Scientist: This site on a bacterial ribonuclease H mixes greasy side chains with exposed backbone and positively charged residues. How does a nanobody cover the first while satisfying the rest?

The target is: MTGKAEIYIDGSSRGNPGPGGIGIYIKAGDDEFRISEPIGSVTNNEAEYQALIRALEEAKRLNLDEILIKTDSSLLANQILGNYRIKSRKIVPLYRRVIKLLSNFRYKILLIPREENRIANNLALNASLTSG

The starting nanobody is: QVQLQESGGGLVQPGGSLRLSCAASGSIFNLFARGWYRQAPGKQRELVAAILRNGFEVYADSVKGRFTISRDNAKNTVYLQMNSLKPEDTAVYYCTARDSVTGVLYWGQGTQVTVSS

The two are predicted to dock like this:
Amino acid sequence: MTGKAEIYIDGSSRGNPGPGGIGIYIKAGDDEFRISEPIGSVTNNEAEYQALIRALEEAKRLNLDEILIKTDSSLLANQILGNYRIKSRKIVPLYRRVIKLLSNFRYKILLIPREENRIANNLALNASLTSG
Amino acid sequence: QVQLQESGGGLVQPGGSLRLSCAASGSIFNLFARGWYRQAPGKQRELVAAILRNGFEVYADSVKGRFTISRDNAKNTVYLQMNSLKPEDTAVYYCTARDSVTGVLYWGQGTQVTVSS
């Protein structure tokens, strides 16, 4: 698999807003990458966007060119696909960053059930617990 | 299938302006993003500007404040107004459209923009 990957993301916050974390699980051929990072006080949707941004930055660093992004957030998926307007002032700059990063890839966004996203969920949850 | 036809490129002096146009035809119902990429000699293609179906506009930092993307939905046409052009804007400019269902990014044939004294 040349430059292809599956990327699982989750953003978690304890409260809306509250202490947040991001979880990212990347499968690229035989390689696997895991990222678990605290992100401070955020809303749930902000955490999802920050997870996606960090995942796309990592995909670029890894020189990936075709990515399948898997998320259990219907709101994130529909916003990225252009089905919903972006009204939140906190989300606008994150959305802009995502669209710019996505321009580097052949990509698909796939909405998956939460039970199929356990690794990313656990990484995000663990990160949010360490942020306070 | 989506067909994209660019026009409006050419040679211009530094500080000048050009307006690029891109008409889309074919299976356009699911297009959610229209935009412009450019490729300078020896460099990778990069996003210049995009306009999404929800109205959101995105610009590369290098062109922000100088370039404006717009669209005419009745004509299925997007425009790139390029003002205060610089030699580093010299590139082949490609119009693009992205399908929301398949994720496919369609490309026009490209139009040369040359900014030179």

Colleague: The structures and binding effects here are computed, not measured. Numbering runs sequentially along each chain, without an antibody scheme. Every change is in the binder and is made on the best design so far, the parent.

Scientist: Leu52 lies against target Tyr95 and Ile99, Phe56 against target Val92, Tyr95 and Arg96, and Tyr59's backbone hydrogen-bonds to target Lys100. Does Leu52→Ile + Phe56→Tyr + Tyr59→Trp cost us any binding?

Colleague: Yes, a great deal is predicted to be lost. No reliable pose emerges, so I can't say which change is responsible.

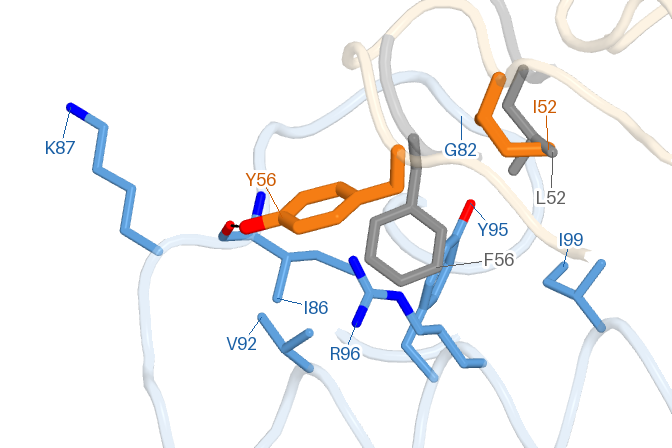
Phe56→Tyr + Leu52→Ile near target Val92, Tyr95, Arg96 and Ile99, with old side chains gray, new ones orange and target residues blue. These views use one predicted model apiece and draw its polar contacts as dashes; only those that persist from model to model count as bonds in the text.

Scientist: Leu52→Ile + Phe56→Trp alters the same pair on that target helix. Would dropping it mean missing a better binder?

Colleague: No, predicted binding falls steeply, with no dependable placement. Tryptophan may be too bulky there, or isoleucine the wrong shape.

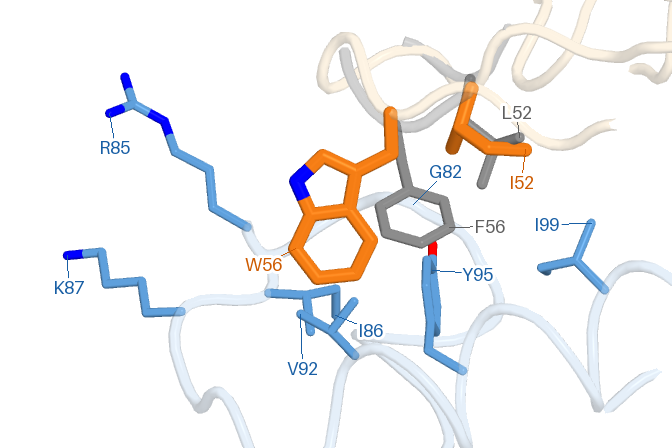
Phe56→Trp + Leu52→Ile, laid onto the parent's pose, near target Val92, Tyr95 and Ile99.

Scientist: Asn54 hydrogen-bonds to target Tyr95 and the Tyr84 backbone, while Tyr59 holds target Lys100. Is Asn54→Asp + Tyr59→Trp likely to reinforce the interaction?

Colleague: No, it is expected to undermine it badly, and the pose is uncertain. Aspartate lacks asparagine's hydrogen-bond donor, which the target backbone may need.

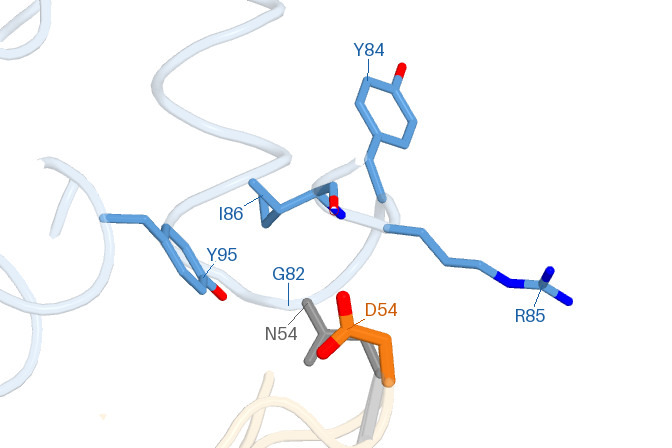
Asn54→Asp, laid onto the parent's pose, near target Tyr84, Arg85 and Tyr95.

Scientist: Phe56 covers the helix, and Arg98 rests on target Tyr107. Is there a price for Phe56→Leu + Arg98→Glu?

Colleague: Yes, a heavy predicted one. Losing the aromatic ring could matter, but there is no trustworthy complex to show it.

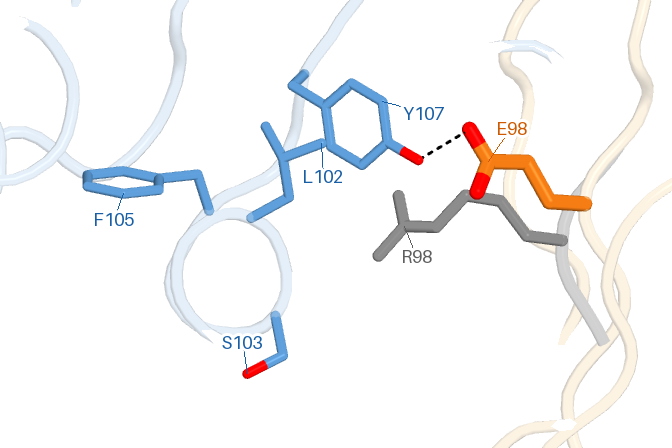
Arg98→Glu near target Phe105 and Tyr107.

Scientist: Phe32 touches target Leu81, and Val58, next to Phe56 on the helix, touches target Ile99 and Lys100. Would I miss anything by discarding Phe32→Leu + Phe56→Gly + Val58→Asp?

Colleague: No, modelled binding is far weaker, without a settled pose. Removing a ring and putting a charge beside Ile99 plausibly spoils the hydrophobic contact.

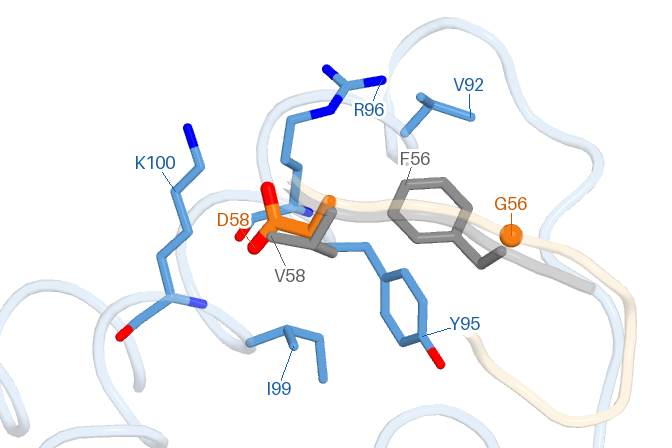
Val58→Asp + Phe56→Gly, laid onto the parent's pose, near target Tyr95, Ile99 and Lys100.

Scientist: Leu52 meets target Tyr95 and Ile99, while binder Ser100 only grazes target Leu81. Should Leu52→Val + Ser100→Val strengthen the interaction?

Colleague: Yes, it is predicted to, and this becomes the parent. Val52 keeps only the Ile99 contact, and Val100 settles against Leu81. Binder Phe32 also reaches target Ile80 and Gly82, and Arg98 hydrogen-bonds to the target's Phe105 backbone. The pair may let the loops seat more closely, though neither change is tested alone.

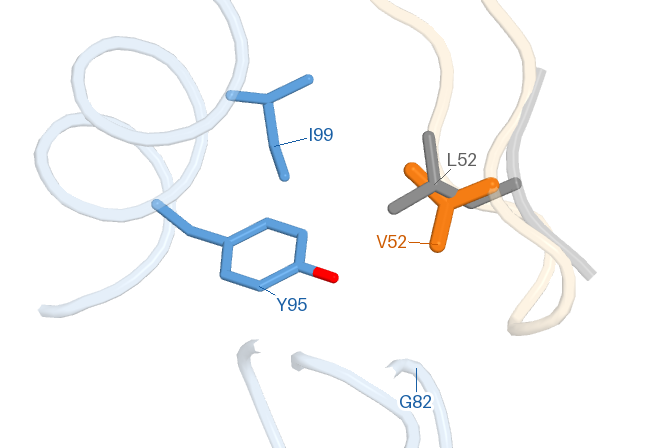
Leu52→Val near target Gly82, Tyr95 and Ile99.

Scientist: Asn54 bonds to target Tyr84 and Tyr95, and Phe56 lies on that same Tyr95. Do we sacrifice binding with Asn54→Val + Phe56→Val?

Colleague: Yes, the computed loss is large, and no convincing pose remains. Valine offers neither an amide nor a broad ring, so both changes could hurt.

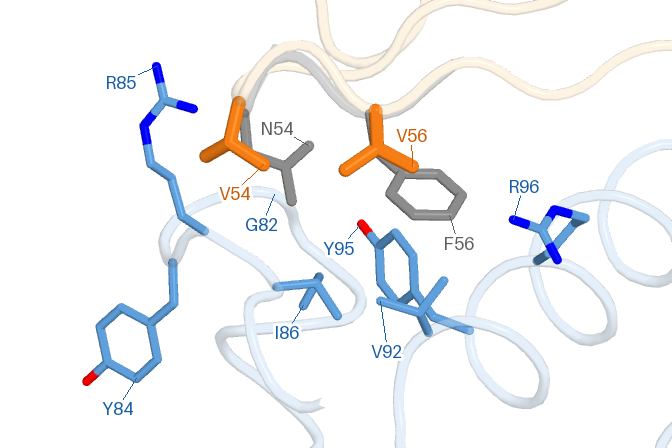
Asn54→Val + Phe56→Val, laid onto the parent's pose, near target Tyr84, Val92 and Tyr95.

Scientist: Arg53 hydrogen-bonds to target Asn83 and the Leu81 backbone, and Tyr59 to target Lys100. If I set aside Arg53→Ser + Tyr59→Arg, am I overlooking a better binder?

Colleague: No, predicted binding declines. Arg59 keeps the bond, which uses its backbone, but Ser53 merely brushes target Leu81 and Gly82. Serine is probably too short to replace arginine's bonds.

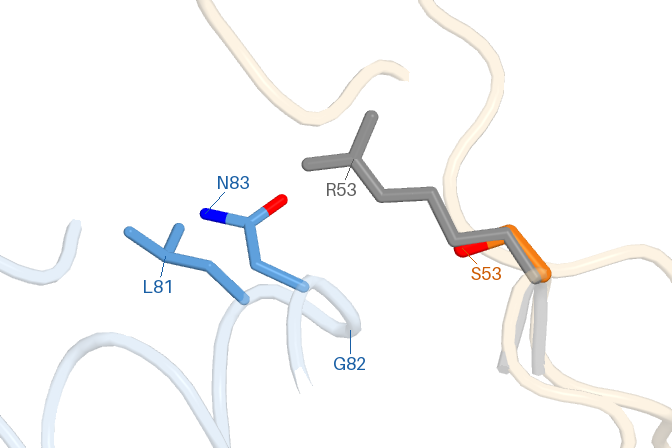
Arg53→Ser near target Leu81, Gly82 and Asn83.

Scientist: Arg98 engages target Phe105 and Tyr107, and Val100 touches target Leu81. Might Arg98→Val + Val100→Tyr tighten the interaction?

Colleague: No, it is expected to weaken. Tyr100 still lies on Leu81, while Val98 loses the Phe105 bond and hardly reaches Tyr107. The added ring apparently doesn't make up for that.

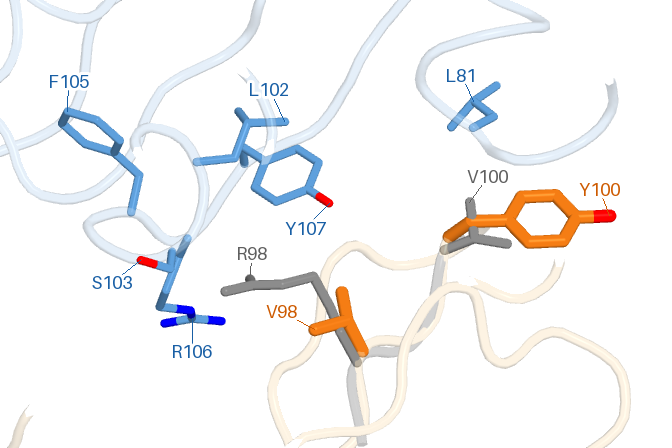
Arg98→Val + Val100→Tyr near target Leu81, Phe105 and Tyr107.

Scientist: Phe56 sits on the helix, Val100 on target Leu81, and Thr102 skims target Arg106 and Lys108. Does Phe56→Leu + Val100→Leu + Thr102→Asn cost anything?

Colleague: Yes, predicted binding drops sharply. Leu100 keeps Leu81 and Asn102 stays peripheral, but Leu56 loses target Val92. Binder Arg53 loses its hydrogen bonds, although the binder's Glu57 backbone gains one to target Arg96. That suggests an unfavorable shift of the loop.

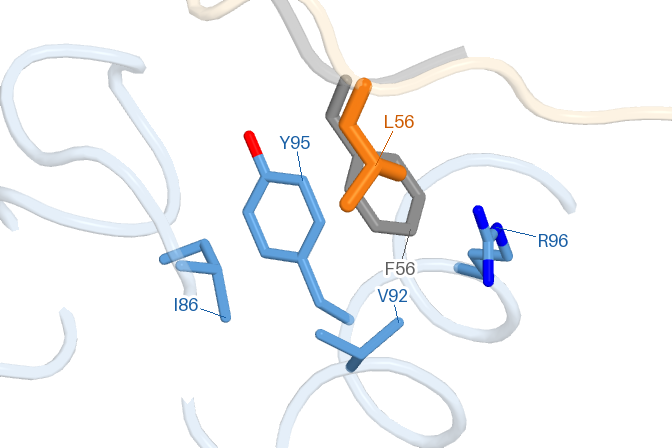
Phe56→Leu near target Val92, Tyr95 and Arg96.

Scientist: Phe32 now contacts target Ile80, Leu81, Gly82 and Ile99, while Ala33 has no steady partner. Would skipping Phe32→Asn + Ala33→Leu mean missing a better binder?

Colleague: Yes, keep it: it is predicted to bind far better and becomes the parent. Asn32 touches Leu81 and hydrogen-bonds to its backbone, while Leu33 just reaches target Tyr107. An amide may suit that exposed backbone better than a ring does, though leucine could share the credit.

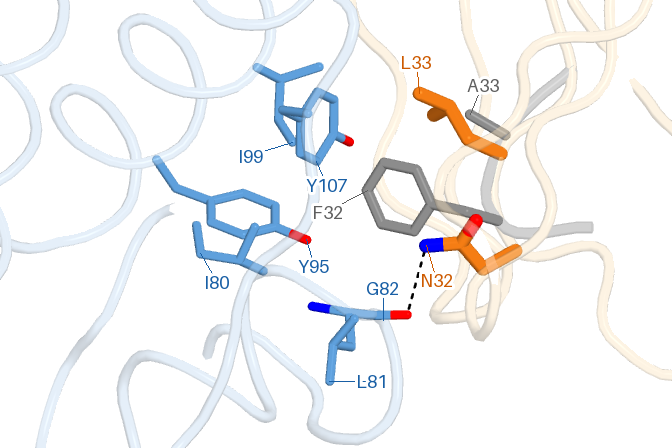
Phe32→Asn + Ala33→Leu near target Ile80, Leu81, Ile99 and Tyr107.

Scientist: Asn30 makes no lasting contact, and Arg98 leans on target Tyr107. Is Asn30→Ser + Arg98→Asn likely to reinforce binding?

Colleague: No, it is computed to be much weaker, with no reliable pose. The parent's contacts don't explain so large a fall.

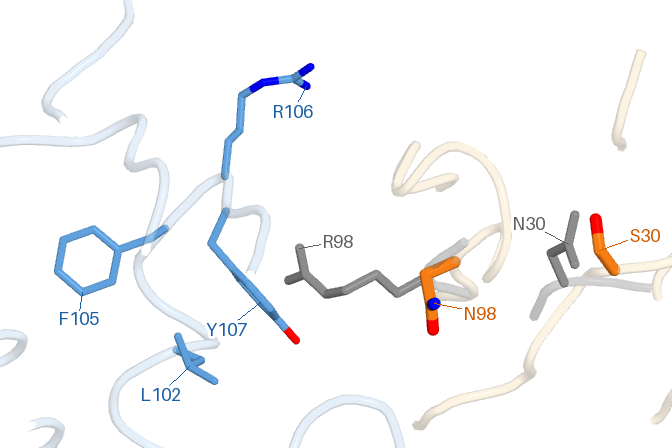
Arg98→Asn + Asn30→Ser, laid onto the parent's pose, with target Phe105 and Tyr107.

Scientist: With Asn32 bonded to the target's Leu81 backbone and Arg98 on target Tyr107, do we give up anything through Asn32→Tyr + Arg98→Pro?

Colleague: Yes, a lot of predicted binding. Tyr32 touches Leu81 without the hydrogen bond, and Pro98 scarcely meets Tyr107. This fits a preference for the amide, but proline may also distort its loop.

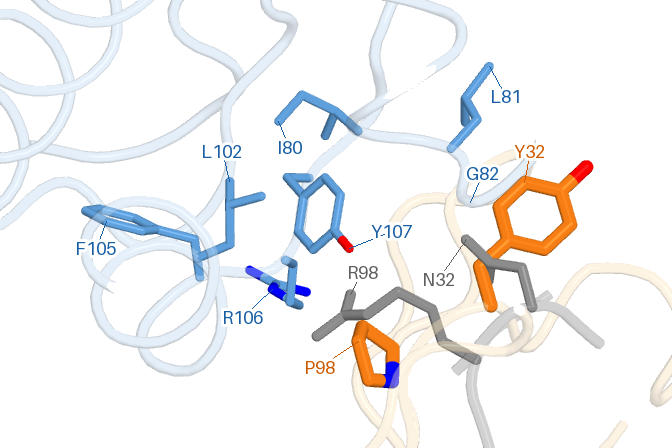
Asn32→Tyr + Arg98→Pro near target Leu81 and Tyr107.

Scientist: Asn54 still links target Tyr84 and Tyr95, and Gly103 grazes target Tyr107 and Lys108. Would leaving out Asn54→Tyr + Gly103→Thr forfeit an improvement?

Colleague: No, modelled binding is far poorer and the placement unresolved. Tyrosine probably can't fit where the small amide bonds, and replacing glycine may add strain.

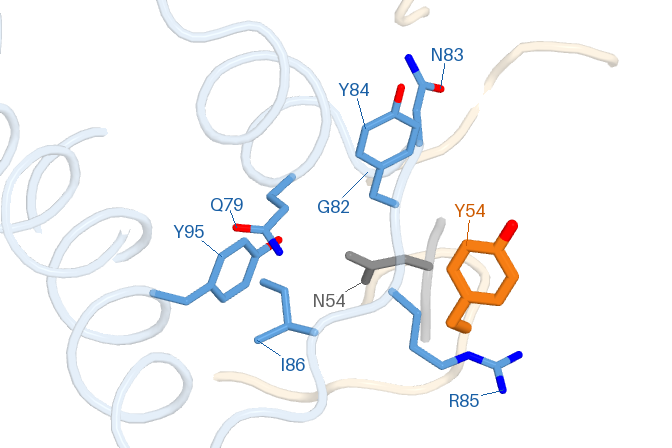
Asn54→Tyr near target Gly82, Tyr84, Arg85 and Tyr95.

Scientist: Phe56 covers the helix, Tyr59 bonds to target Lys100, and binder Val100 meets target Leu81. Could Phe56→Met + Tyr59→Ile + Val100→Thr strengthen things?

Colleague: No, weaker binding is predicted. Met56 keeps the helix contacts and adds target Ile86, and binder Glu57 bonds to target Arg96. But Ile59 loses its hydrogen bond and Thr100 only skims Leu81, which may outweigh those gains.

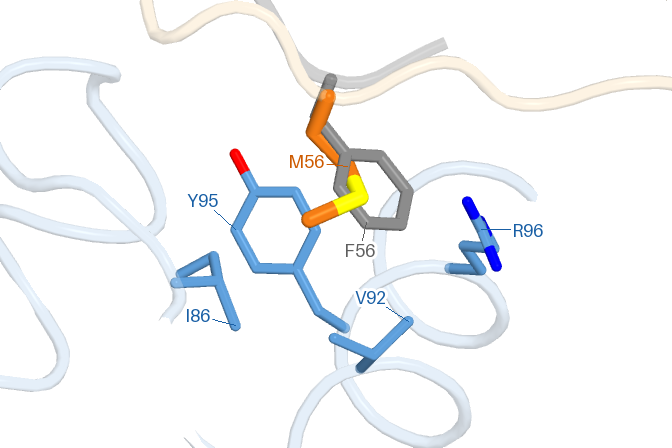
Phe56→Met near target Ile86, Val92, Tyr95 and Arg96.

Scientist: Phe29 has no steady target contact, and Arg98 rests on target Tyr107. Does Phe29→Ser + Arg98→Asn carry a penalty?

Colleague: Yes, a large predicted one, with no credible pose. Phe29 might support its own loop from within, but the contacts don't establish that.

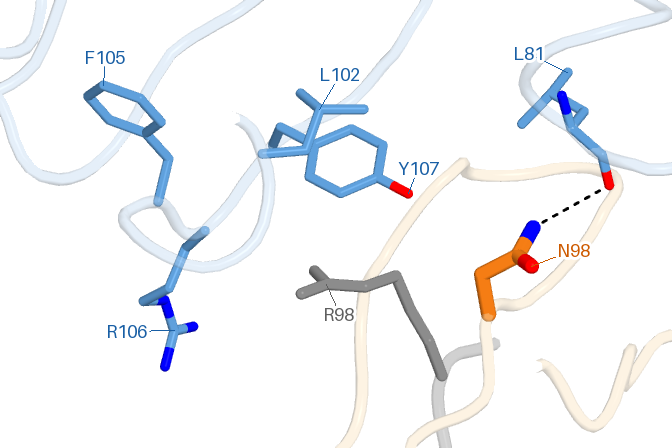
Arg98→Asn near target Leu81, Phe105 and Tyr107.

Scientist: Arg98→Ala + Thr102→Ser alters that same partner of Tyr107 and a residue grazing target Lys108. Would dropping it lose us a better binder?

Colleague: No, it is expected to bind about the same, so the parent stays. Ala98 loses contact, Ser102 still grazes Lys108, and binder Leu33 gains target Ile99. Arginine thus seems dispensable here, perhaps because that new contact compensates.

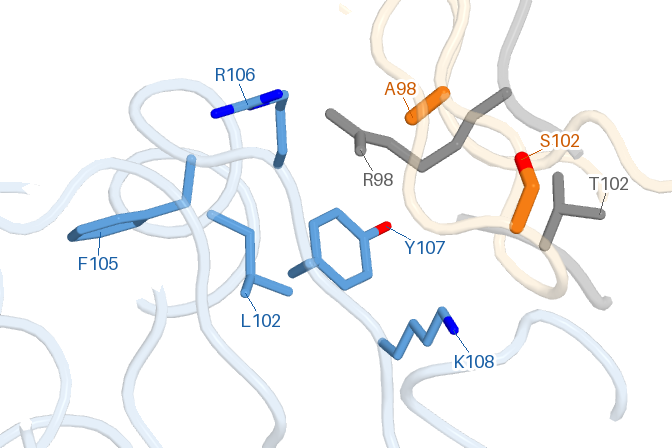
Arg98→Ala + Thr102→Ser near target Tyr107 and Lys108.

Scientist: Arg98 touches target Tyr107, Val100 touches target Leu81, and Leu105 has no steady partner. Is Arg98→Asn + Val100→Asp + Leu105→Lys likely to reinforce the interaction?

Colleague: Yes, predicted binding improves, and these changes are kept. Asn98 and Asp100 retain those partners. Lys105 hydrogen-bonds to the target's Ser103 backbone, and binder Tyr37 also bonds to Ser103, while Arg53 lets go of target Asn83. The new bonds may explain the gain. Asn98 is tolerated here, which casts suspicion on its earlier companions at positions 29 and 30.

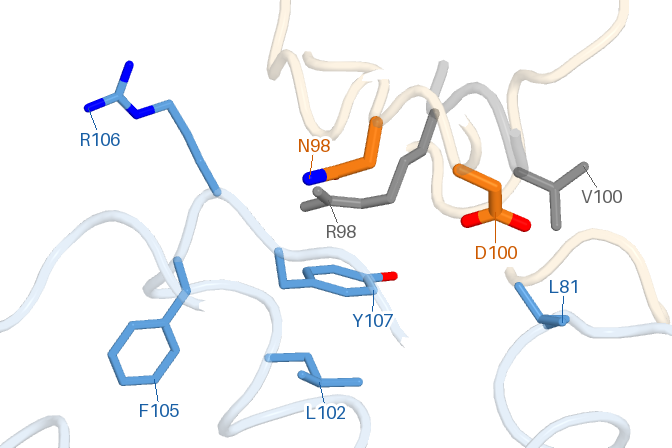
Arg98→Asn + Val100→Asp near target Leu81 and Tyr107.

Scientist: Which design comes out best overall?

Colleague: That one, predicted to bind far better than the start, with a confidently modelled interface. It carries Phe32→Asn + Ala33→Leu + Leu52→Val + Arg98→Asn + Ser100→Asp + Leu105→Lys.

Its sequence is: QVQLQESGGGLVQPGGSLRLSCAASGSIFNLNLRGWYRQAPGKQRELVAAIVRNGFEVYADSVKGRFTISRDNAKNTVYLQMNSLKPEDTAVYYCTANDDVTGVKYWGQGTQVTVSS

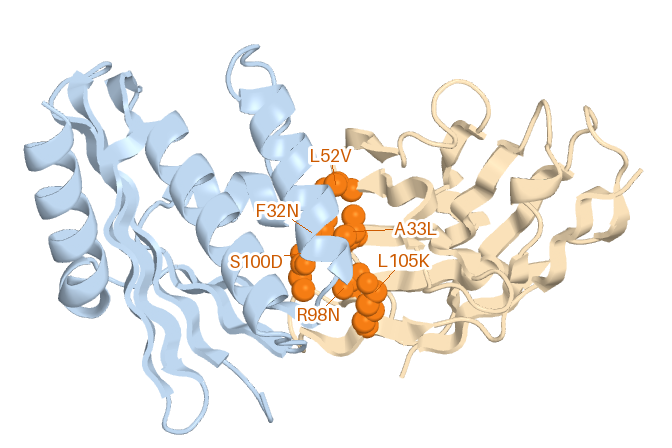
The whole final complex, with the target pale blue, the binder pale orange and side chains that differ from the start as orange spheres.

Scientist: So what does this target want from a binder?

Colleague: The predictions favor hydrophobic cover for the target helix from Val92 to Lys100, supplied by binder Phe56 and aliphatic residues at 33, 52 and 58. Around that, they favor hydrogen-bond donors aimed at target backbone: Asn32 to Ile80 and Leu81, Arg53 to Leu81, Asn54 to Tyr84, and Tyr37 and Lys105 to Ser103. Binder Tyr59 adds a backbone bond to target Lys100. Binder positions 98 and 100 can hold small polar residues while still touching target Tyr107 and Leu81.

They argue against replacing Asn54 or Phe56, since every such variant fares worse, and against shortening Arg53 or returning a ring to position 32. Phe29 and Asn30 also deserve caution despite lacking steady target contacts. Because the changes always come in groups, each of these preferences remains an inference.